User: The target is bacterial aspartate 1-decarboxylase: MFRTMLGGKIHRATVTEADLNYVGSITVDQDLLDAAGIYPNEKVAIVNNNNGERFETYTIAGKRGSGVICLNGAAARLVQKGDIVIIMSYVQLSEPEIAAHEPKVVLVDGNNKIRDIISYEPPHTVL

The starting nanobody, numbered sequentially like the target: DVQLQASGGGSVQAGGSLRLSCVASQNILRISVMGWYRQVPGSQRERVALISRSQAIIAGSVEGRFTISRDNAKNSIYLQMNNLKPEDSAVYYCRAVRRRFYWGQGTQVTVSS

Backbone model:
Amino acid sequence: MFRTMLGGKIHRATVTEADLNYVGSITVDQDLLDAAGIYPNEKVAIVNNNNGERFETYTIAGKRGSGVICLNGAAARLVQKGDIVIIMSYVQLSEPEIAAHEPKVVLVDGNNKIRDIISYEPPHTVL
Amino acid sequence: DVQLQASGGGSVQAGGSLRLSCVASQNILRISVMGWYRQVPGSQRERVALISRSQAIIAGSVEGRFTISRDNAKNSIYLQMNNLKPEDSAVYYCRAVRRRFYWGQGTQVTVSS
């Protein structure tokens, strides 16, 4: 039996650009994707904290260290520069894999630089 | 799986320096982020420093005193700890982030007055 589990999350990143003139996607600093365990071209769910929009798109790797979070194409109509978004990937895991699974939650600062990477742990575990 | 070997801990008087080393069992270019955490008994592990391919981050409590670096050829990261204080005494753990979180066994740092 397979379950869909949170794979990775980039938590409260700041949108740096919205580009209507490109294919529908989200361009993300590749250091953030790597830290979250998200591949380029992987499907992600996005929540915009400023307007409540929730949508899905795929990732494009942006320049490492740039802090880029750019919504492209039609997705650009769902955000404004400066909006705070949550970017999530989901993975399908077998029940044995779930026991050892540690989702990667990337915490960022206002410039989208990594502050920490944490996991959702059972309550008795400390990271 | 990534195995991490931390070393370089020990006892030092306040104002002294130590350099911690962490050697990874895999090519660290394949590891997205590595770093150092510390823990005193009865407390949660505290982030001390992180290093990615593009940036290094130092916790505010040790900024200006600690520096993190990486040596890709030796598959290692280092924590240079200067001007050590008694409150820096802790077990220091190296961590690697890849498919999972991988932790080293830790190395004790003891700073005496």

Expert: All structures, and all verdicts on whether an edit helps, harms or maintains binding, are computed rather than measured.

User: What does V33Q do?

Expert: It comes out far behind in the prediction, with no reliable placement on the target. Val33 in CDR1 rests against the target's Ala35 and Ile117, and glutamine is probably too long and polar for that hydrophobic spot. The start remains the working design.

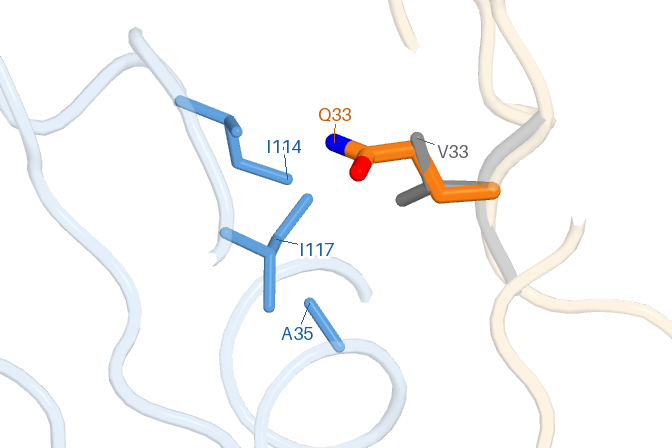
V33Q overlaid on the earlier pose near target Ala35 and Ile117, with the old side chain gray, the new orange and target residues blue. Here and below, any dashes link polar atoms that lie close in one sampled model; the text counts only contacts that most of the models share.

User: And L50Y+R95Q?

Expert: Predicted affinity is much lower, and the pose is uncertain. Leu50 in CDR2 grazes target residues Ile114 to Asp116. Arg95 in CDR3 forms a salt bridge with the target's Asp116 and hydrogen-bonds to its Ile117 backbone. Neutral glutamine cannot form that bridge, but either edit could be responsible.

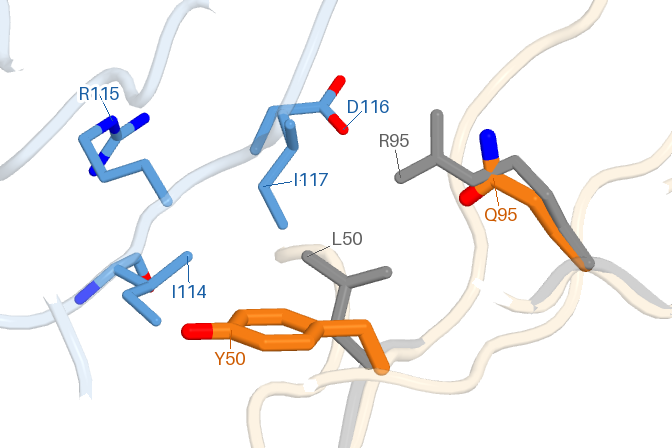
L50Y+R95Q overlaid on the earlier pose, beside target Ile114 to Ile117.

User: What about S54R?

Expert: It falls far behind in the prediction, without a dependable pose. Ser54 in CDR2 hydrogen-bonds to the target's Asp31 through backbone and side chain, and lies against its Arg64. Arginine likely crowds that site and adds a repelling charge.

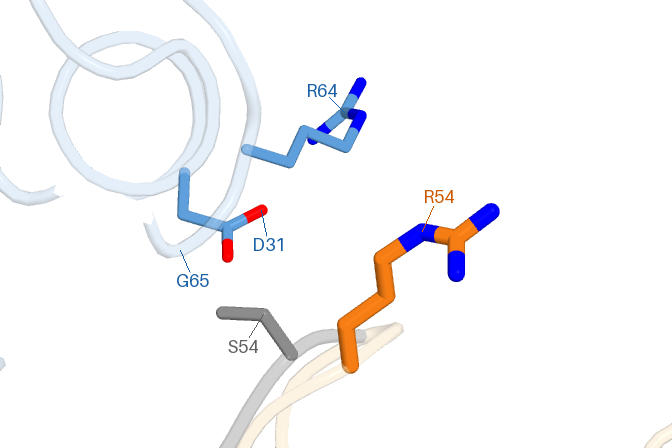
S54R with target Asp31, Arg64 and Gly65.

User: How does L50Y do alone?

Expert: Predicted affinity is again much lower, with no settled pose, so this edit is damaging even without R95Q. Although leucine only brushes the target's Ile114 to Asp116, there may be no room for a rigid ring.

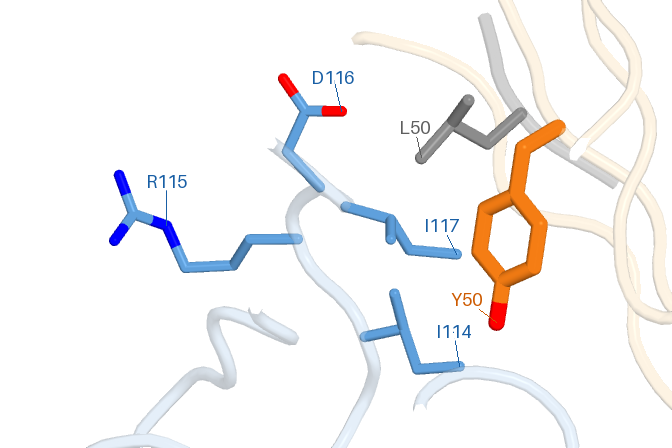
L50Y beside target Ile114 to Ile117.

User: And S52Y+F101R?

Expert: The prediction puts it far behind and cannot place it reliably. Ser52 in CDR2 hydrogen-bonds to the target's Asp31. Phe101 in CDR3 lies against target Glu102, Lys104 and Ile117 to Ser119, with a backbone hydrogen bond to Glu102. Added bulk at 52 or a charge replacing the ring could each be the cause.

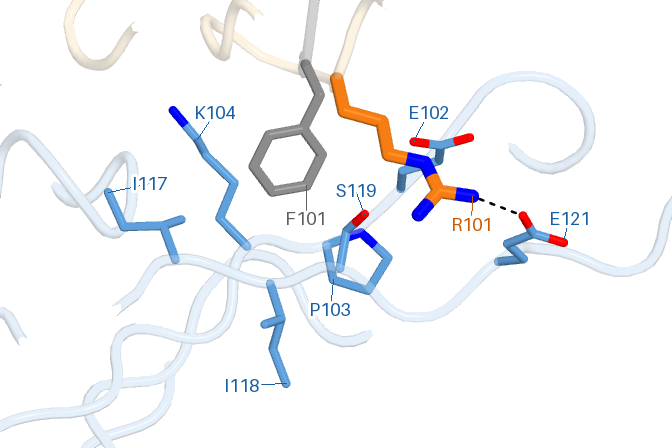
F101R among target Glu102, Lys104 and Ile117 to Ser119.

User: What happens with L50I+F101Y?

Expert: Predicted affinity drops sharply, and no convincing pose emerges. The edits are modest: one moves a branch in the side chain near the target's Asp116, and the other adds a hydroxyl to the ring against its Ile117 and Ile118. The old contacts don't explain so large a loss.

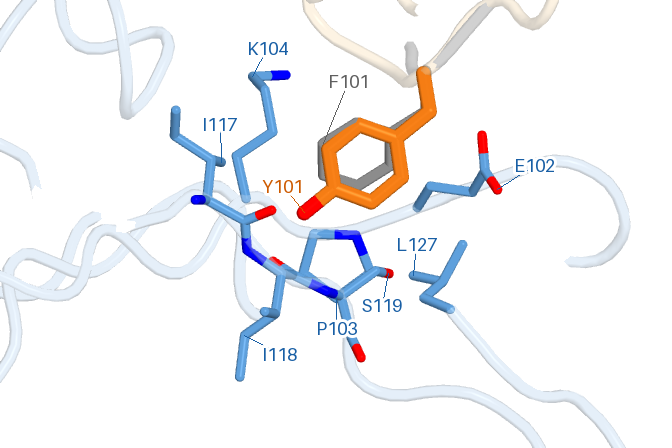
F101Y overlaid on the earlier pose, near target Glu102, Ile117 and Ile118.

User: And V33T+S52P?

Expert: It comes out about level in the prediction and is not kept. Threonine, shaped like valine, still meets the target's Ile117 but no longer rests on its Ala35. Proline lacks serine's hydroxyl and only skims target Asp31 and Ile114, so that hydrogen bond seems dispensable in this pairing.

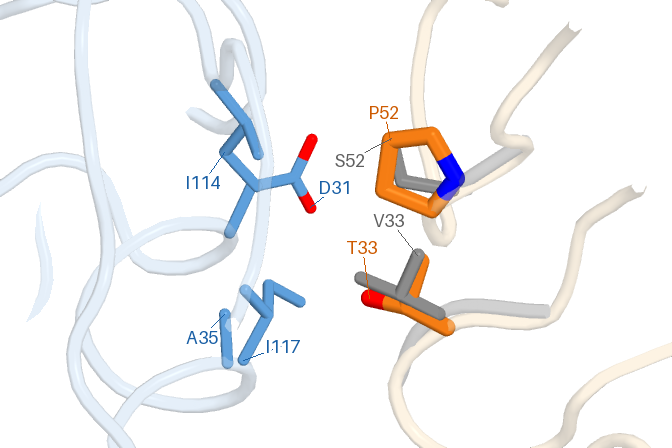
V33T+S52P with target Asp31, Ala35, Ile114 and Ile117.

User: How about S52G+F101L?

Expert: Predicted affinity is far lower, with the pose unresolved. Glycine removes the hydroxyl that bonds to the target's Asp31, and leucine offers less surface than phenylalanine. Since the proline variant manages without that hydroxyl, losing the ring is a plausible cause, though glycine's flexibility could matter too.

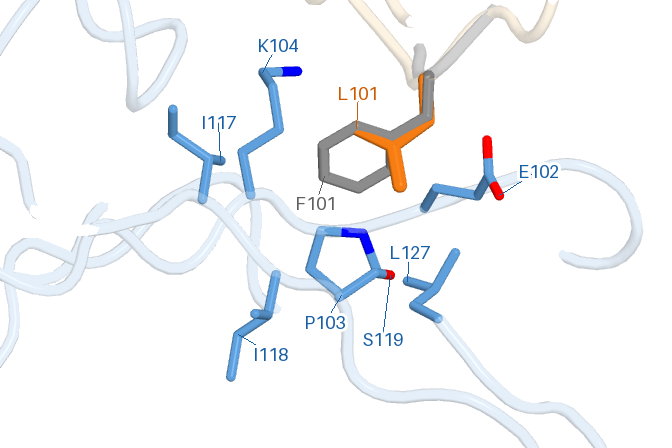
F101L overlaid on the earlier pose, near target Lys104, Ile117 and Ile118.

User: And R100W+F101Y?

Expert: This variant trails far behind in the prediction and has no trustworthy pose. The binder's Arg100 in CDR3 forms a salt bridge with the target's Glu102 and hydrogen-bonds to its Ala100 backbone. Tryptophan gives up that charge, but its effect cannot be separated from the neighboring tyrosine's.

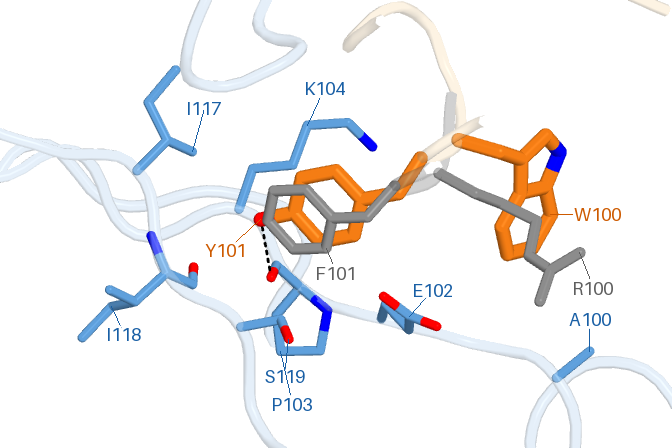
R100W+F101Y with target Ala100, Glu102 and Ile117.

User: What does R53E do?

Expert: Predicted affinity is essentially unchanged, so the start stays the working design. Arg53 in CDR2 lies against the target's like-charged Arg64. Glutamate removes that repulsion but hardly reaches Arg64. Elsewhere, the binder's Ser52, Ser54 and Arg100 lose their respective hydrogen bond, packing and salt bridge with target Asp31, Arg64 and Glu102, perhaps cancelling any benefit.

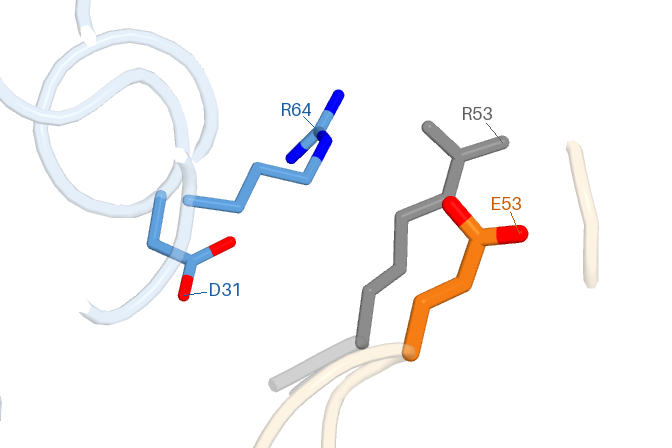
R53E with target Asp31 and Arg64.

User: And S52T+Q55N?

Expert: It comes out ahead in the prediction and becomes the working design. Threonine keeps the hydrogen bond to the target's Asp31 while adding a methyl group. Gln55 in CDR2 leans on target Lys113, whereas the shorter asparagine only grazes Asp31, Gly65 and Lys113. The contacts don't explain the gain, and neither edit can take sole credit.

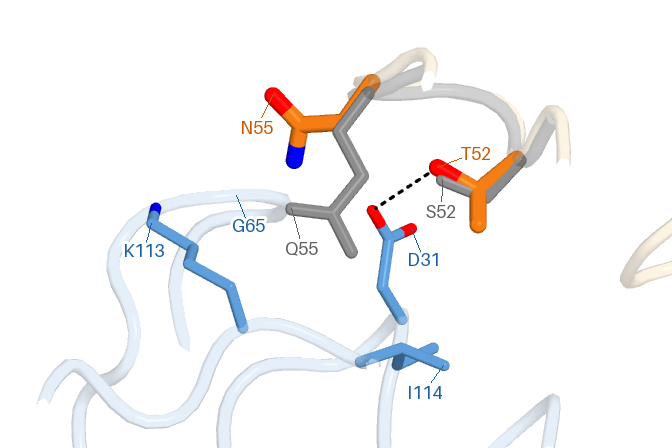
S52T+Q55N with target Asp31, Gly65 and Lys113.

User: What about S32A+R95S?

Expert: Predicted affinity is lower than the working design's, and the pose shifts. Position 32 in CDR1 moves from the target's Asp34 to its Asp31. Ser95 makes no lasting contact, giving up arginine's links to target Asp116 and Ile117.

In the binder's framework, Tyr37 loses its hold on Asp116, while Arg47 trades a hydrogen bond to the target's Arg115 backbone for a salt bridge with Asp116. Binder Val33 and Thr52 settle against target Ile114. Losing Arg95 plausibly drives this rearrangement, though that edit isn't isolated.

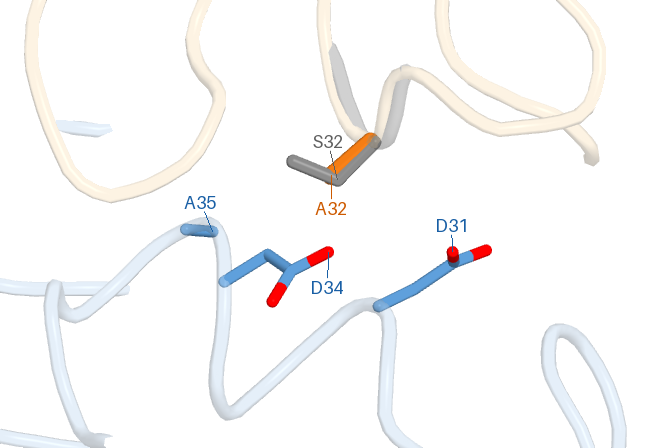
S32A with the old binder overlaid on the new pose, near target Asp31 and Asp34.

User: And R53H+V97P?

Expert: It lands far behind in the prediction, lacking a credible pose. Histidine would lessen the charge facing the target's Arg64, while Val97 in CDR3 rests on its Lys104. Since position 53 tolerates glutamate, proline distorting CDR3 is the likelier explanation, though unconfirmed.

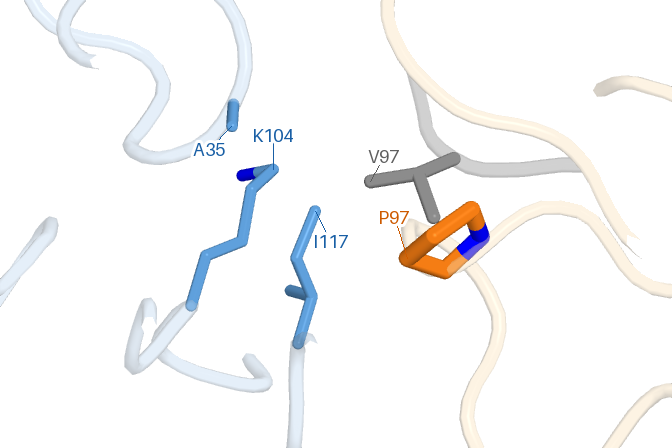
V97P with target Ala35, Lys104 and Ile117.

User: How does I57N fare?

Expert: Predicted affinity is higher, and the edit joins the working design. Ile57 in CDR2 just brushes the target's Ile114, and asparagine lightly touches both Ile114 and Arg115. No new hydrogen bond appears, but a polar group may suit this edge of the interface better.

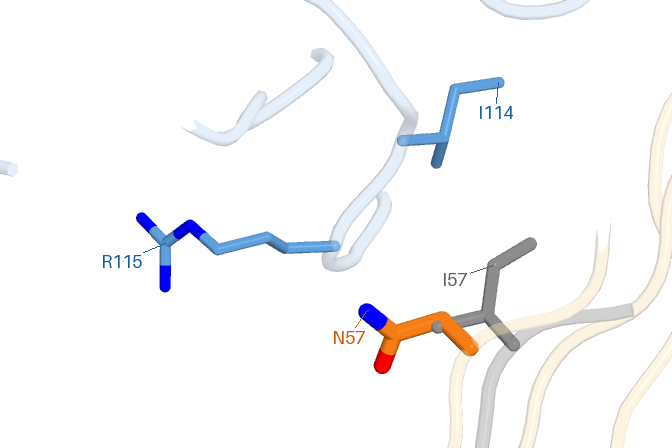
I57N beside target Ile114 and Arg115.

User: What does L50I+F101Y do on this working design?

Expert: It comes out behind in the prediction, though this time with a defined pose. Position 50 shifts from packing on the target's Asp116 to its Ile114 and Arg115. Tyr101 keeps the ring's contacts and hydrogen-bonds to the backbone of target Pro103 and Ile118, but the backbone bond to Glu102 disappears.

The binder's Arg47 gains a salt bridge with Asp116 while losing its packing on Arg115, and its Thr52 loses the bond to target Asp31. The new bonds apparently don't repay those losses.

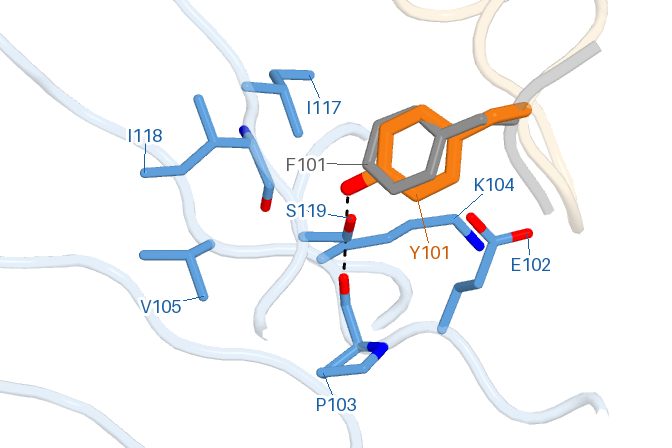
F101Y with target Glu102, Pro103 and Ile118.

User: And N57V?

Expert: Predicted affinity is lower, so asparagine stays. Valine skims the same target residues, Ile114 and Arg115, leaving the contacts no help as an explanation. With isoleucine and valine both behind asparagine, this position seems to prefer polarity to a branched hydrophobic side chain.

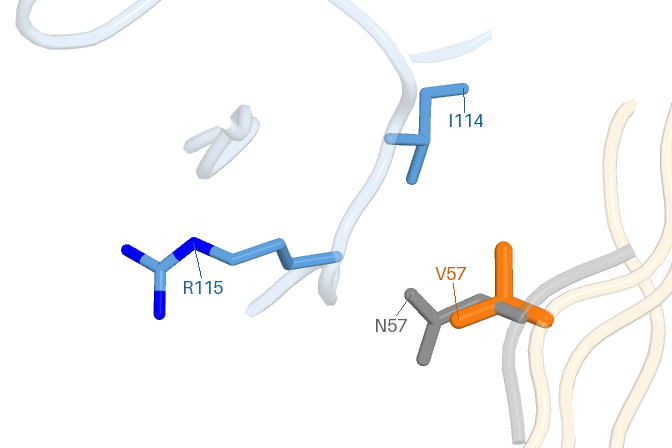
N57V beside target Ile114 and Arg115.

User: What about S32P+R98Y?

Expert: The prediction puts it ahead, and both edits are kept. Proline rests on the target's Asp34 as serine does, and may stiffen CDR1. Arg98 in CDR3 only grazes the target's Lys104 in the preceding design, whereas Tyr98 makes a backbone hydrogen bond to it. Removing a positive charge near lysine may help, but the edits' contributions aren't separated.

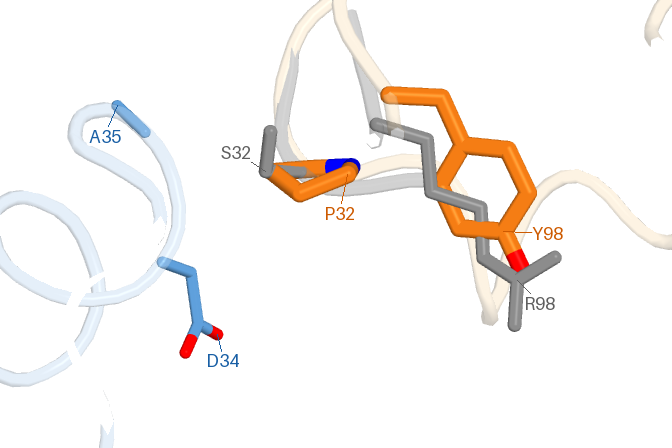
S32P+R98Y with target Asp34 and Ala35.

User: Which design is best overall, and what does this target want?

Expert: The best carries S32P+S52T+Q55N+I57N+R98Y, with a confidently modelled interface and far higher predicted affinity than the start: DVQLQASGGGSVQAGGSLRLSCVASQNILRIPVMGWYRQVPGSQRERVALITRSNANIAGSVEGRFTISRDNAKNSIYLQMNNLKPEDSAVYYCRAVYRRFYWGQGTQVTVSS

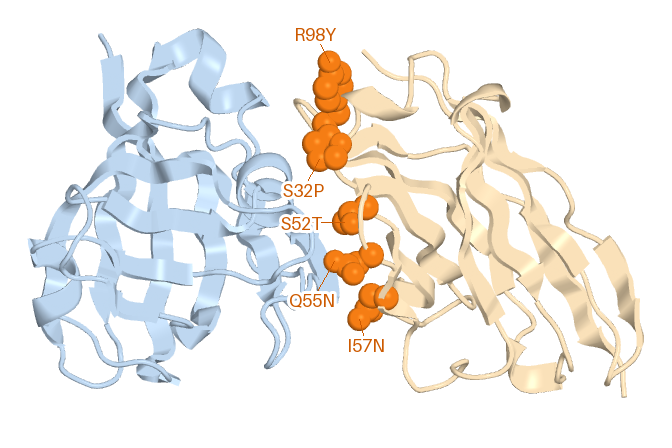
The final complex, with the target pale blue, the binder pale orange and the changed side chains as orange spheres.

The predictions favor a binder that grips the target's strand around Asp116 and Ile117. On the binder, that means positively charged Arg95, hydrogen bonds from Tyr37 and Arg47, and compact hydrophobic residues in Val33, Leu50 and Val97. Phe101 supplies an aromatic ring against the target's Ile117 and Ile118, while the backbone at binder positions 98, 99 and 101 bonds to target Lys104 and Glu102.

Facing the target's Asp31, the predictions favor small hydroxyl-bearing residues, as in the binder's Thr52 and Ser54. Around the edges they favor polar Asn57, along with Asn55, Pro32 and Tyr98, although those are supported only in pairs.

They disfavor glutamine at binder position 33, tyrosine at 50, arginine at 54 and branched hydrophobic residues at 57, and reversing the charge at 53 brings no predicted gain. Every variant that replaces Arg95 or Phe101, or puts proline at 97, also comes out behind in the prediction, though always alongside another edit.